# Fitting an antibody Fv to a Rhodoluna nuclease

A surface that mixes carboxylates with exposed aliphatic side chains poses a chemical problem: a binder must cover the nonpolar patches without leaving nearby charges stripped of water and unpaired. The site examined here, on a putative pre-16S rRNA nuclease from Rhodoluna, was of this kind. All structures and binding outcomes below came from computation, and none was measured.

Target sequence: MRSGRRLSVDVGKVRIGVAASDFHSILASGLETVARGAELEPSLKRIVELVDEIEPIEIYVGLPISMSGNNSASTQDAIQFAKQLSVLVAPEIRFIDERMTSITAANALKTSGRDSKSGRKIIDQIAATIILEQAIEQEKSTGEKPGKAIGEVIE

Starting Fv: VH: EVQLVQSGAEVKKPGASVKVSCKASGYTDDELNFHWVRQAPGQGLEWIGGIRPRRGTAKYRQKFQGRVTMTADTSTSTVYMELSSLRSEDTAVYYCARQELLKIGENITVALAVWGQGTLVTVSS VL: DVQVTQSPSSLSASVGDRVTITCRSSQSLESLDYYITFSWYLHKPGKAPQLLIYETSNRFSGVPDRFSGSGSGTDFTLTISSLQPEDFATYYCMQSSYLSGTFGQGTKVEIK

Computed backbone of the complex, before any changes:
Amino acid sequence: MRSGRRLSVDVGKVRIGVAASDFHSILASGLETVARGAELEPSLKRIVELVDEIEPIEIYVGLPISMSGNNSASTQDAIQFAKQLSVLVAPEIRFIDERMTSITAANALKTSGRDSKSGRKIIDQIAATIILEQAIEQEKSTGEKPGKAIGEVIE
Amino acid sequence: EVQLVQSGAEVKKPGASVKVSCKASGYTDDELNFHWVRQAPGQGLEWIGGIRPRRGTAKYRQKFQGRVTMTADTSTSTVYMELSSLRSEDTAVYYCARQELLKIGENITVALAVWGQGTLVTVSS
Amino acid sequence: DVQVTQSPSSLSASVGDRVTITCRSSQSLESLDYYITFSWYLHKPGKAPQLLIYETSNRFSGVPDRFSGSGSGTDFTLTISSLQPEDFATYYCMQSSYLSGTFGQGTKVEIK
């Protein structure tokens, strides 16, 4: 297990959930929910500021792929966000396949009647935390970098 | 629009150092990276290194590692490149350039869209 | 270090000619751990370099539509569909990522 903080993002249409780990990758926790407007620049700038503050050794982007393997509009959005972020920050960006995560906890919060603005922000950060926890667990079990390299995903 | 204004020409002896400044004027964003590029007489463009002003983080081409230092003063919107242990083959025009955010439809990328006027550095005995 | 090989080194052409310049990267953009962008620059004596094409095929603001870029993998091309008198210059491709860059060696386009 490499030493160094990790950062993950869950790219949504309206918001981006962000989570970070401690230096020893023992704990992953929600860090921030970043608002996303029609233009990408303000949300990219905020993520870059978080990267500067956290100084992660690697960044994980959740990749929403259908179970049939088809790319969706959400899949393409996550890929484009990662490409644009990658030219603005130093750490390598890797993709975590969301089919391998437990998104059920985030959905359970939604069905429990937490449809307020604060509840939606928590759900986004929980999704980012789940992505990060899976990345950390993959590295622990394999001894290798988790997920897929950016070149393996983009055309 | 952002304009980059570089310090004036320099004449140096072998073994000396030179420090070239690049001041950004107009609208500035200290999250955008600066790059230094040179052209020696009869040669092509050669990338030297780059700096992110907000963090002071710099990366150098390996050829220059140990001889070049790039710094930034965000309060004056100025970046610097210092090259030490000068040799005659370091005689060149030195350019600074800044990355700009550029659109591709609904998406963005970066490229070196804004350039300084260049600074001639002459190294001679 | 990444190598970028540009060809030809020079060419002579007449006004109205179609000009094609190519660059080849030593590394495929698709296989990299980092996203790499590819751009084209024009450089005239006594002037700063000027951005022409960014992200392989996008013209920078003010660049005439006679300039076009294309490419994928390791191979990239700049095309000038009908050369004009102001287009006689040296052209450079550049491969870059976060705080990094590599220029091709340049192509000098001269009047025949």

Binder residues carry the prefix H: or L: for the heavy or light chain, and unprefixed residues belong to the target. Numbering is sequential along each chain and follows no antibody scheme. Each step was compared with the parent sequence, the best design up to that point.

## The CDR1 loops and their neighbors

Step 1 introduced L:p.Leu32Glu into CDR-L1, where the leucine's main chain was hydrogen-bonded to that of Gly151. The change was predicted to be severely damaging and was discarded. The Fv could no longer be placed reliably on the target, so no contacts were available to explain the result.

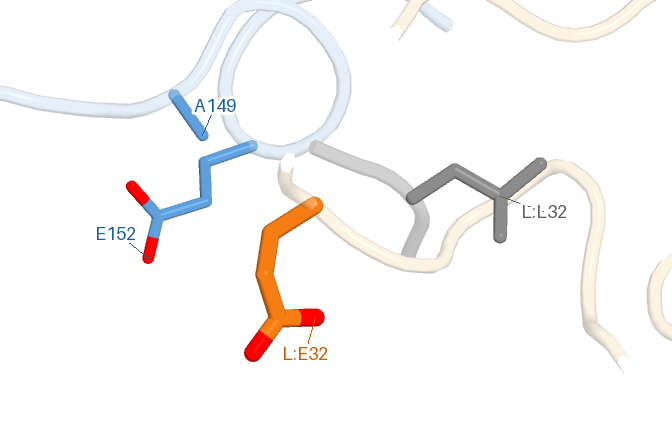
L:p.Leu32Glu near Ala149 and Glu152, with the old side chain in gray, the new one in orange and target residues in blue. The close-ups each come from a single predicted structure, whose polar contacts are dashed; the discussion ignores those that don't recur across predictions.

In step 2, H:p.Glu31Phe replaced a CDR-H1 glutamate that lay against Lys45 and close to the like charge of Glu49. This was predicted to be advantageous, and the variant became the parent sequence. The ring rested on Lys45 and Val48, while H:Arg52 gained a hydrogen bond to the Leu88 backbone. Phenylalanine probably both relieved repulsion and covered nonpolar surface on the helix.

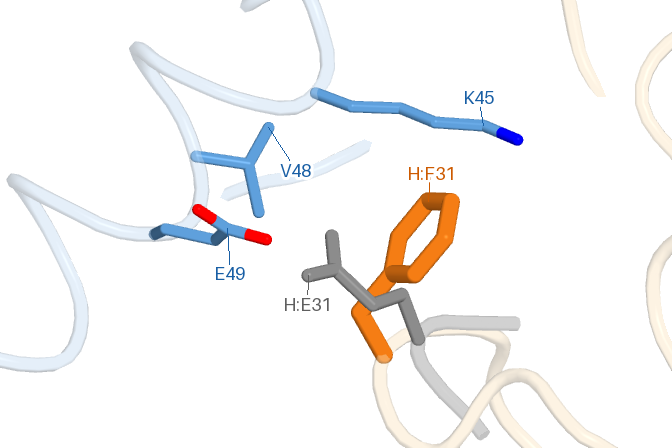
H:p.Glu31Phe beside target residues Lys45, Val48 and Glu49.

Step 3 combined H:p.Asn107Gly + L:p.Tyr35Phe. The CDR-H3 asparagine had been hydrogen-bonded to Gln80 and Gln84, and the CDR-L1 tyrosine had leaned on Lys83 and Ile154. The pair was predicted to be tolerated, without gain, and was not retained. Glycine only grazed Leu40 and Gln84, but phenylalanine added Ile150 to the tyrosine's partners, and H:Phe31 reached Leu88. Extra nonpolar contact may have offset the lost hydrogen bonds.

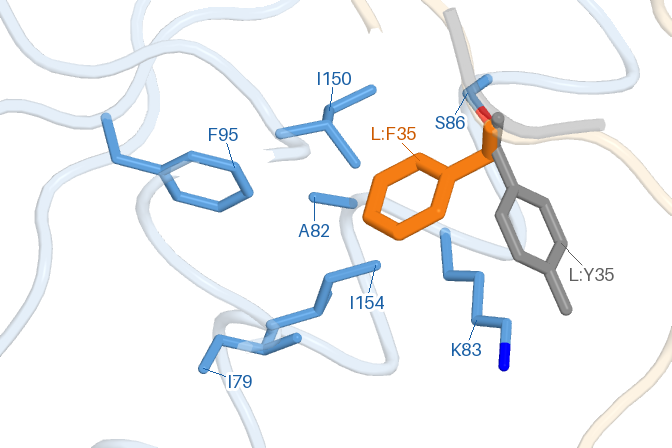
L:p.Tyr35Phe among target residues including Lys83, Ser86, Ile150 and Ile154.

Step 4 applied L:p.Leu32Glu to the updated parent sequence, in which the leucine still shared a backbone hydrogen bond with Gly151. Again the change was predicted to be severely damaging and was dropped. This time the model put the glutamate near Glu152, suggesting charge repulsion. Although H:Arg54 gained a salt bridge to Glu53, H:Ile108 lost its backbone hydrogen bond to Gln84, and L:Asp33 no longer lay against Glu92.

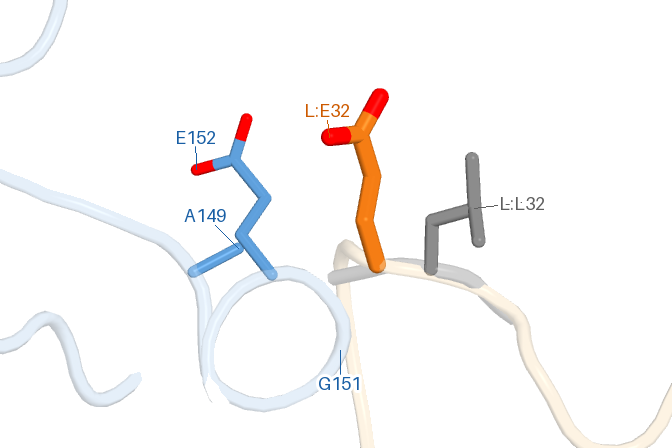
L:p.Leu32Glu with target residues Ala149, Gly151 and Glu152.

## The central helix and the acidic rim

In step 5, H:p.Asp29Phe + H:p.Asn107Asp altered a CDR-H1 aspartate that only brushed Lys45 and the asparagine that engaged Gln80 and Gln84 on the helix central to the site. The combination was predicted to be damaging and was set aside. H:Phe29 found no lasting partner, while H:Asp107 traded the glutamines for a salt bridge to Lys83. H:Phe31 gained contact with Glu41, but H:Ile108 withdrew from Glu41 and Leu44. The new ion pair may have drawn CDR-H3 out of position, although the effects of the two changes could not be separated.

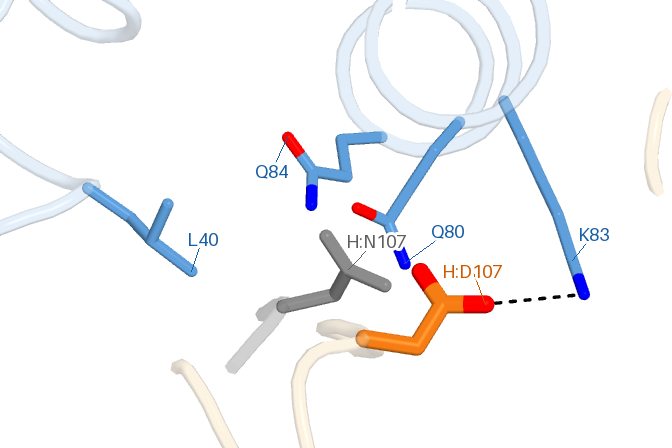
H:p.Asn107Asp near target residues Leu40, Gln80, Lys83 and Gln84.

Step 6, L:p.Tyr34Val + L:p.Tyr98Val, exchanged a CDR-L1 ring that rested on Glu92 and a CDR-L3 ring that covered Leu88, Val89 and Ala90. Predicted to be damaging, it left the parent sequence in place. L:Val98 still contacted the stretch from Val87 to Ala90, but L:Val34 had no stable contact. Also lost were the H:Arg55 salt bridge to Glu55, the H:Ile108 backbone bond to Gln84 and the contact of L:Tyr35 with Ile154. Valine was probably too short to replace one or both rings.

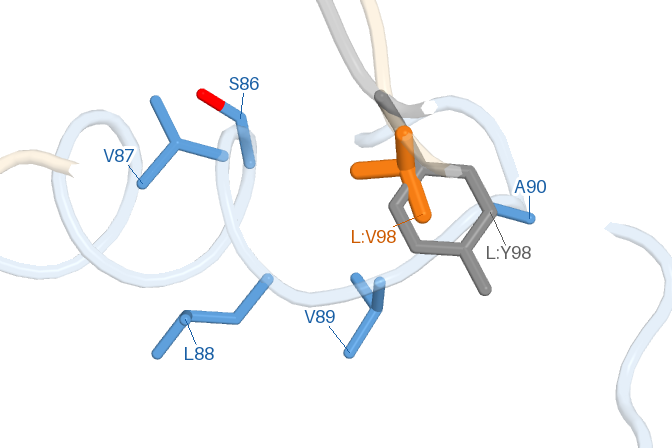
L:p.Tyr98Val against the target segment from Ser86 to Ala90.

H:p.Arg54Gln, in step 7, neutralized a CDR-H2 arginine that formed salt bridges with Glu49 and Asp52. It was predicted to be tolerated, with no appreciable difference, and was not carried forward. Glutamine made no persistent contact, so the bridges had apparently contributed little, perhaps because exposed ion pairs must compete with water.

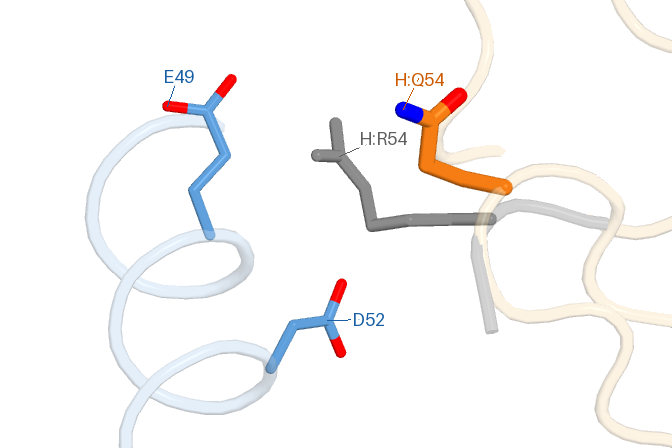
H:p.Arg54Gln opposite target residues Glu49 and Asp52.

Step 8 made the change L:p.Asp33Glu at a CDR-L1 aspartate that sat against Glu92 despite their shared charge. The prediction was that it would be tolerated but neutral, and the parent sequence stood. Glutamate kept the same contact and presumably the same repulsion.

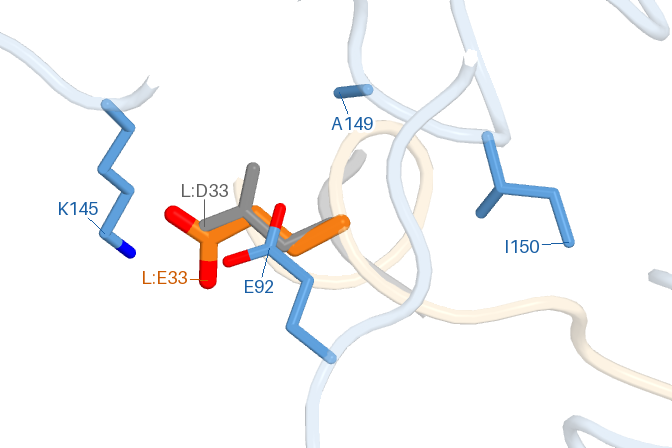
L:p.Asp33Glu with target residues Glu92, Lys145, Ala149 and Ile150.

## The periphery and the heavy-chain contacts

Step 9 comprised H:p.Glu106Gln + L:p.Glu30Leu. The CDR-H3 glutamate had made only glancing contact with Leu40, and the CDR-L1 glutamate had no consistent partner in this parent sequence. Together the changes were predicted to be advantageous, and both were kept. H:Gln106 still only skimmed Leu40, L:Leu30 lightly touched Gly151, Glu152 and Ile154, and H:Arg55 gained a hydrogen bond to the Asp52 backbone. These modest differences explained little; removing negative charge near an acidic surface was a plausible cause.

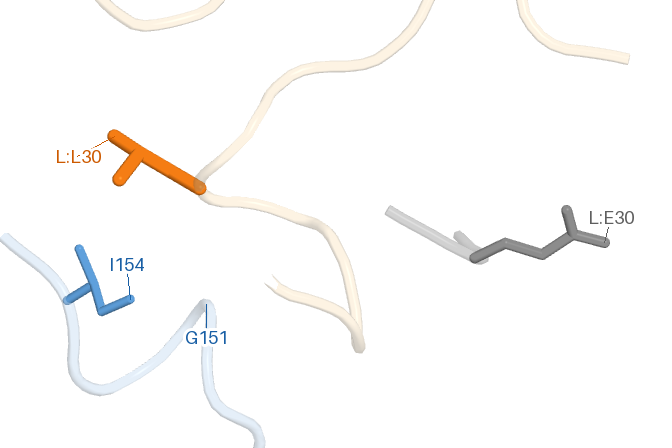
L:p.Glu30Leu near target residues Gly151 and Ile154, with the old binder laid onto the new pose.

Step 10 introduced H:p.Phe31Arg + H:p.Arg52Asn + L:p.Phe38Leu. H:Phe31 had covered Lys45 and Val48, H:Arg52 in CDR-H2 had linked the Asp52 carboxylate to the Leu88 backbone, and L:Phe38 in CDR-L1 had no regular target contact. This set was predicted to be damaging and was rejected. H:Arg31 formed a salt bridge with Glu49, but neither H:Asn52 nor L:Leu38 engaged the target. H:Arg55 also lost its packing against Asp52, as did L:Asp33 against Glu92. The new bridge seemingly could not repay these losses, though no single change could be blamed.

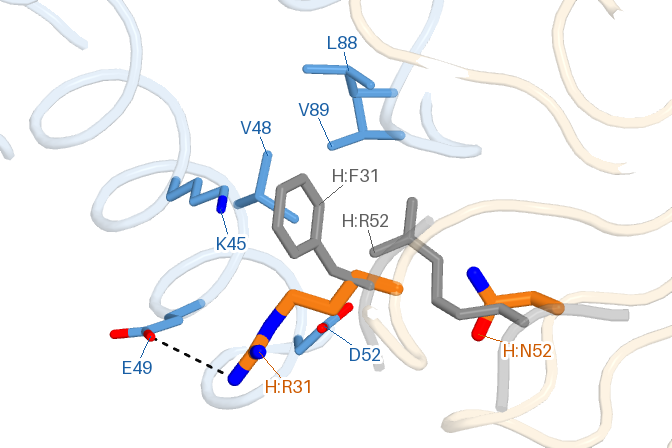
H:p.Phe31Arg + H:p.Arg52Asn among target residues including Lys45, Val48, Glu49, Asp52 and Leu88.

In step 11, H:p.Leu101Ile moved the branch point of a CDR-H3 side chain that lay against Glu41. The isomer was predicted to be tolerated, offered no benefit and was not adopted. It maintained the Glu41 contact, although H:Ile108 parted from Leu40, suggesting some latitude in aliphatic shape here.

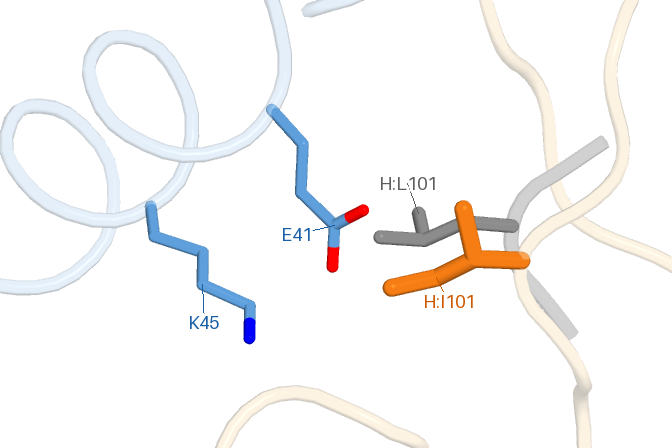
H:p.Leu101Ile beside target residues Glu41 and Lys45.

Step 12, H:p.Asn107His, replaced the amide that was hydrogen-bonded to Gln80 and Gln84. This too was predicted to be tolerated, and the parent sequence was unchanged. Histidine lay against both glutamines without those bonds, and H:Arg55 lost its bond to the Asp52 backbone. As with glycine, the asparagine's hydrogen bonds appeared dispensable.

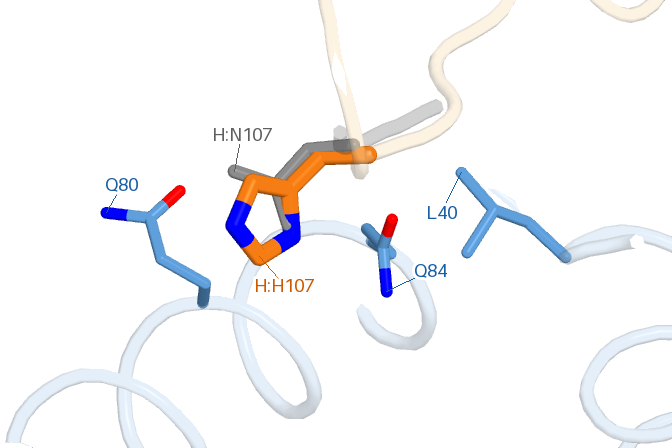
H:p.Asn107His with target residues Leu40, Gln80 and Gln84.

## The light-chain face and adjoining CDR-H3

Step 13 paired L:p.Leu32Val + L:p.Tyr98Leu, at the residue bonded through its backbone to Gly151 and the ring spanning Leu88 to Ala90. The pair was predicted to be severely damaging and was abandoned. No dependable model of the complex emerged, leaving the cause unresolved. A β-branched valine might have distorted CDR-L1, or leucine might have fitted the tyrosine's site poorly.

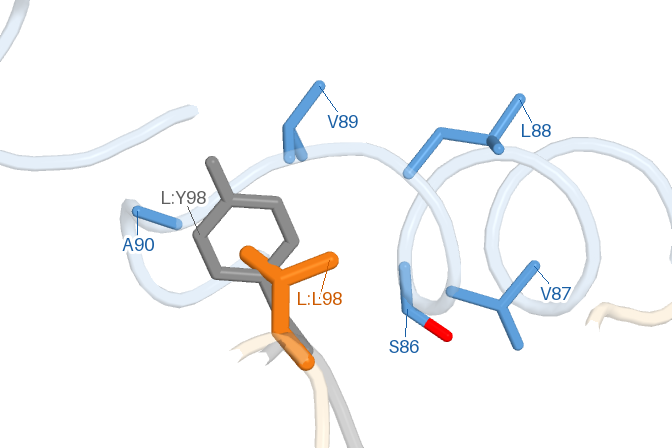
L:p.Tyr98Leu alongside target residues Ser86 to Ala90.

In step 14, H:p.Asn107Asp + L:p.Tyr35Phe revisited the asparagine on Gln80 and Gln84 and the tyrosine on Lys83 and Ile154. The variant was predicted to be damaging and was not kept. Aspartate paired with Lys83 and hydrogen-bonded to Gln84, L:Phe35 again added Ile150, and H:Phe31 reached Leu88. H:Ile108 now pressed against Gln84 but lost its backbone bond to it. Because L:Phe35 had been tolerated alongside H:Gly107 in an earlier parent sequence, aspartate was the likelier cause, possibly by shifting the loop toward Lys83.

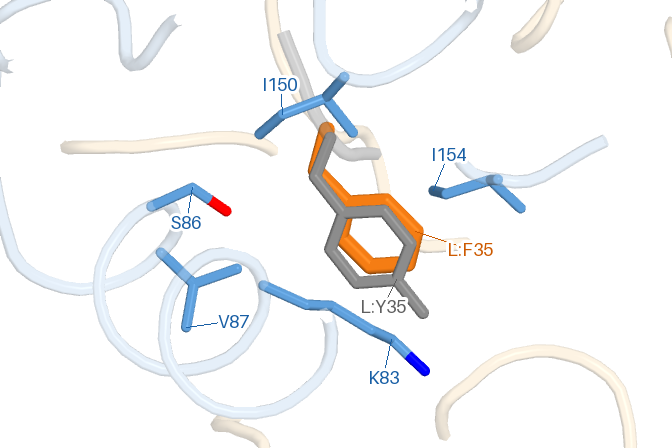
L:p.Tyr35Phe with target residues Lys83, Ser86, Val87, Ile150 and Ile154.

Step 15, L:p.Leu30Asp + L:p.Thr37Asn, concerned two lightly engaged CDR-L1 residues: the leucine near Gly151, Glu152 and Ile154, and the threonine at the edge of Val87. It was predicted to be severely damaging, so the parent sequence remained. Aspartate held no stable contact, and asparagine only brushed Val87. Elsewhere, Gln84 lost its packing with H:Asn107 and its bond to the H:Ile108 backbone, and L:Tyr34 left Glu92. Restoring negative charge near the acidic C-terminus may have unsettled the interface, though asparagine could also have contributed.

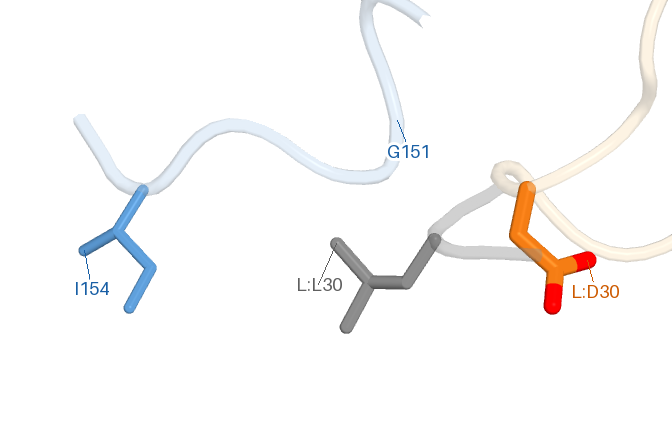
L:p.Leu30Asp near target residues Gly151 and Ile154.

Step 16 brought together L:p.Leu32Ser + L:p.Asp33Arg + L:p.Thr37Leu. The leucine had supplied the backbone bond to Gly151, the aspartate had faced Glu92, and the threonine had scarcely reached Val87. The set was predicted to be advantageous and was adopted. Serine preserved the backbone bond, arginine formed a salt bridge with Glu92 despite the nearby Lys145, and L:Leu37 settled onto Val87. L:Tyr35 also gained contact with Val87 and a backbone hydrogen bond to Ser86. Charge reversal and fuller burial of Val87 were both plausible contributors, but neither was tested alone.

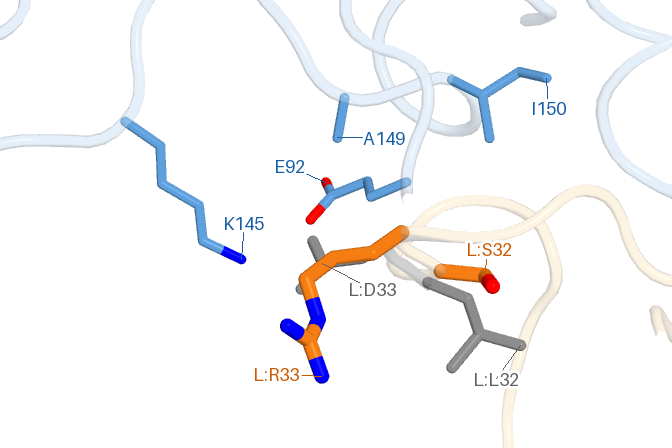
L:p.Asp33Arg + L:p.Leu32Ser with target residues Glu92, Lys145, Ala149 and Ile150.

## The interface as a whole

The best design was that of step 16, which carried H:p.Glu31Phe + H:p.Glu106Gln + L:p.Glu30Leu + L:p.Leu32Ser + L:p.Asp33Arg + L:p.Thr37Leu. Its interface was modelled with confidence, and it was predicted to bind far better than the starting Fv.

Final Fv: VH: EVQLVQSGAEVKKPGASVKVSCKASGYTDDFLNFHWVRQAPGQGLEWIGGIRPRRGTAKYRQKFQGRVTMTADTSTSTVYMELSSLRSEDTAVYYCARQELLKIGQNITVALAVWGQGTLVTVSS VL: DVQVTQSPSSLSASVGDRVTITCRSSQSLLSSRYYILFSWYLHKPGKAPQLLIYETSNRFSGVPDRFSGSGSGTDFTLTISSLQPEDFATYYCMQSSYLSGTFGQGTKVEIK

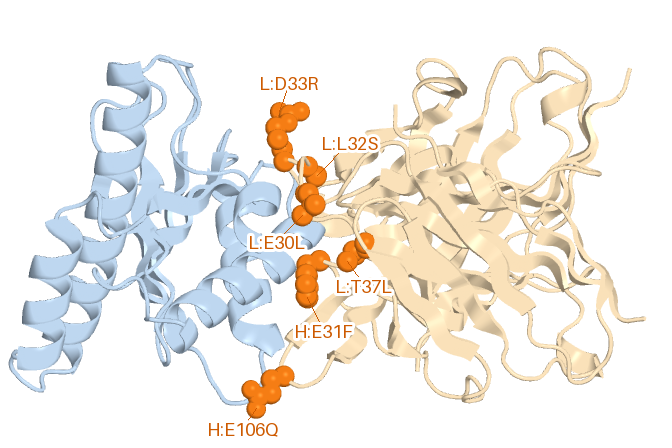
The whole final complex, with the target in pale blue, the binder in pale orange and side chains that differ from the start as orange spheres.

The predictions favored a binder that covered the target's aliphatic patches and met its acidic rim with neutral or positive side chains. Nonpolar cover came from H:Phe31 over Lys45, Val48 and Leu88, the only gain traced to a single change, and from L:Leu37 and H:Val110 on Val87. Aliphatic H:Leu101 and H:Ile108 lay against Glu41. Aromatic rings at L:Tyr34, L:Tyr35 and L:Tyr98 lined the stretch from Lys83 to Glu92. Positive charge was supplied by H:Arg52 at Asp52, H:Arg55 at Glu55, H:Lys103 at Glu39 and L:Arg33 at Glu92, although these pairs were not tested individually. Backbone hydrogen bonds from L:Ser32 to Gly151 and from H:Ile108 to Gln84 completed the interface, and the latter was lost in several damaging steps.

The predictions allowed latitude at H:Arg54, at H:Leu101 and, among the uncharged replacements tried, at H:Asn107. They disfavored glutamate at H:31 and L:32 and, on the evidence of combined changes, acidic residues at L:30 and H:107, the loss of H:Arg52, and aliphatic replacements for L:Tyr34 and L:Tyr98. The most consistent thing to avoid was added negative charge, since every step that introduced it was predicted to be damaging.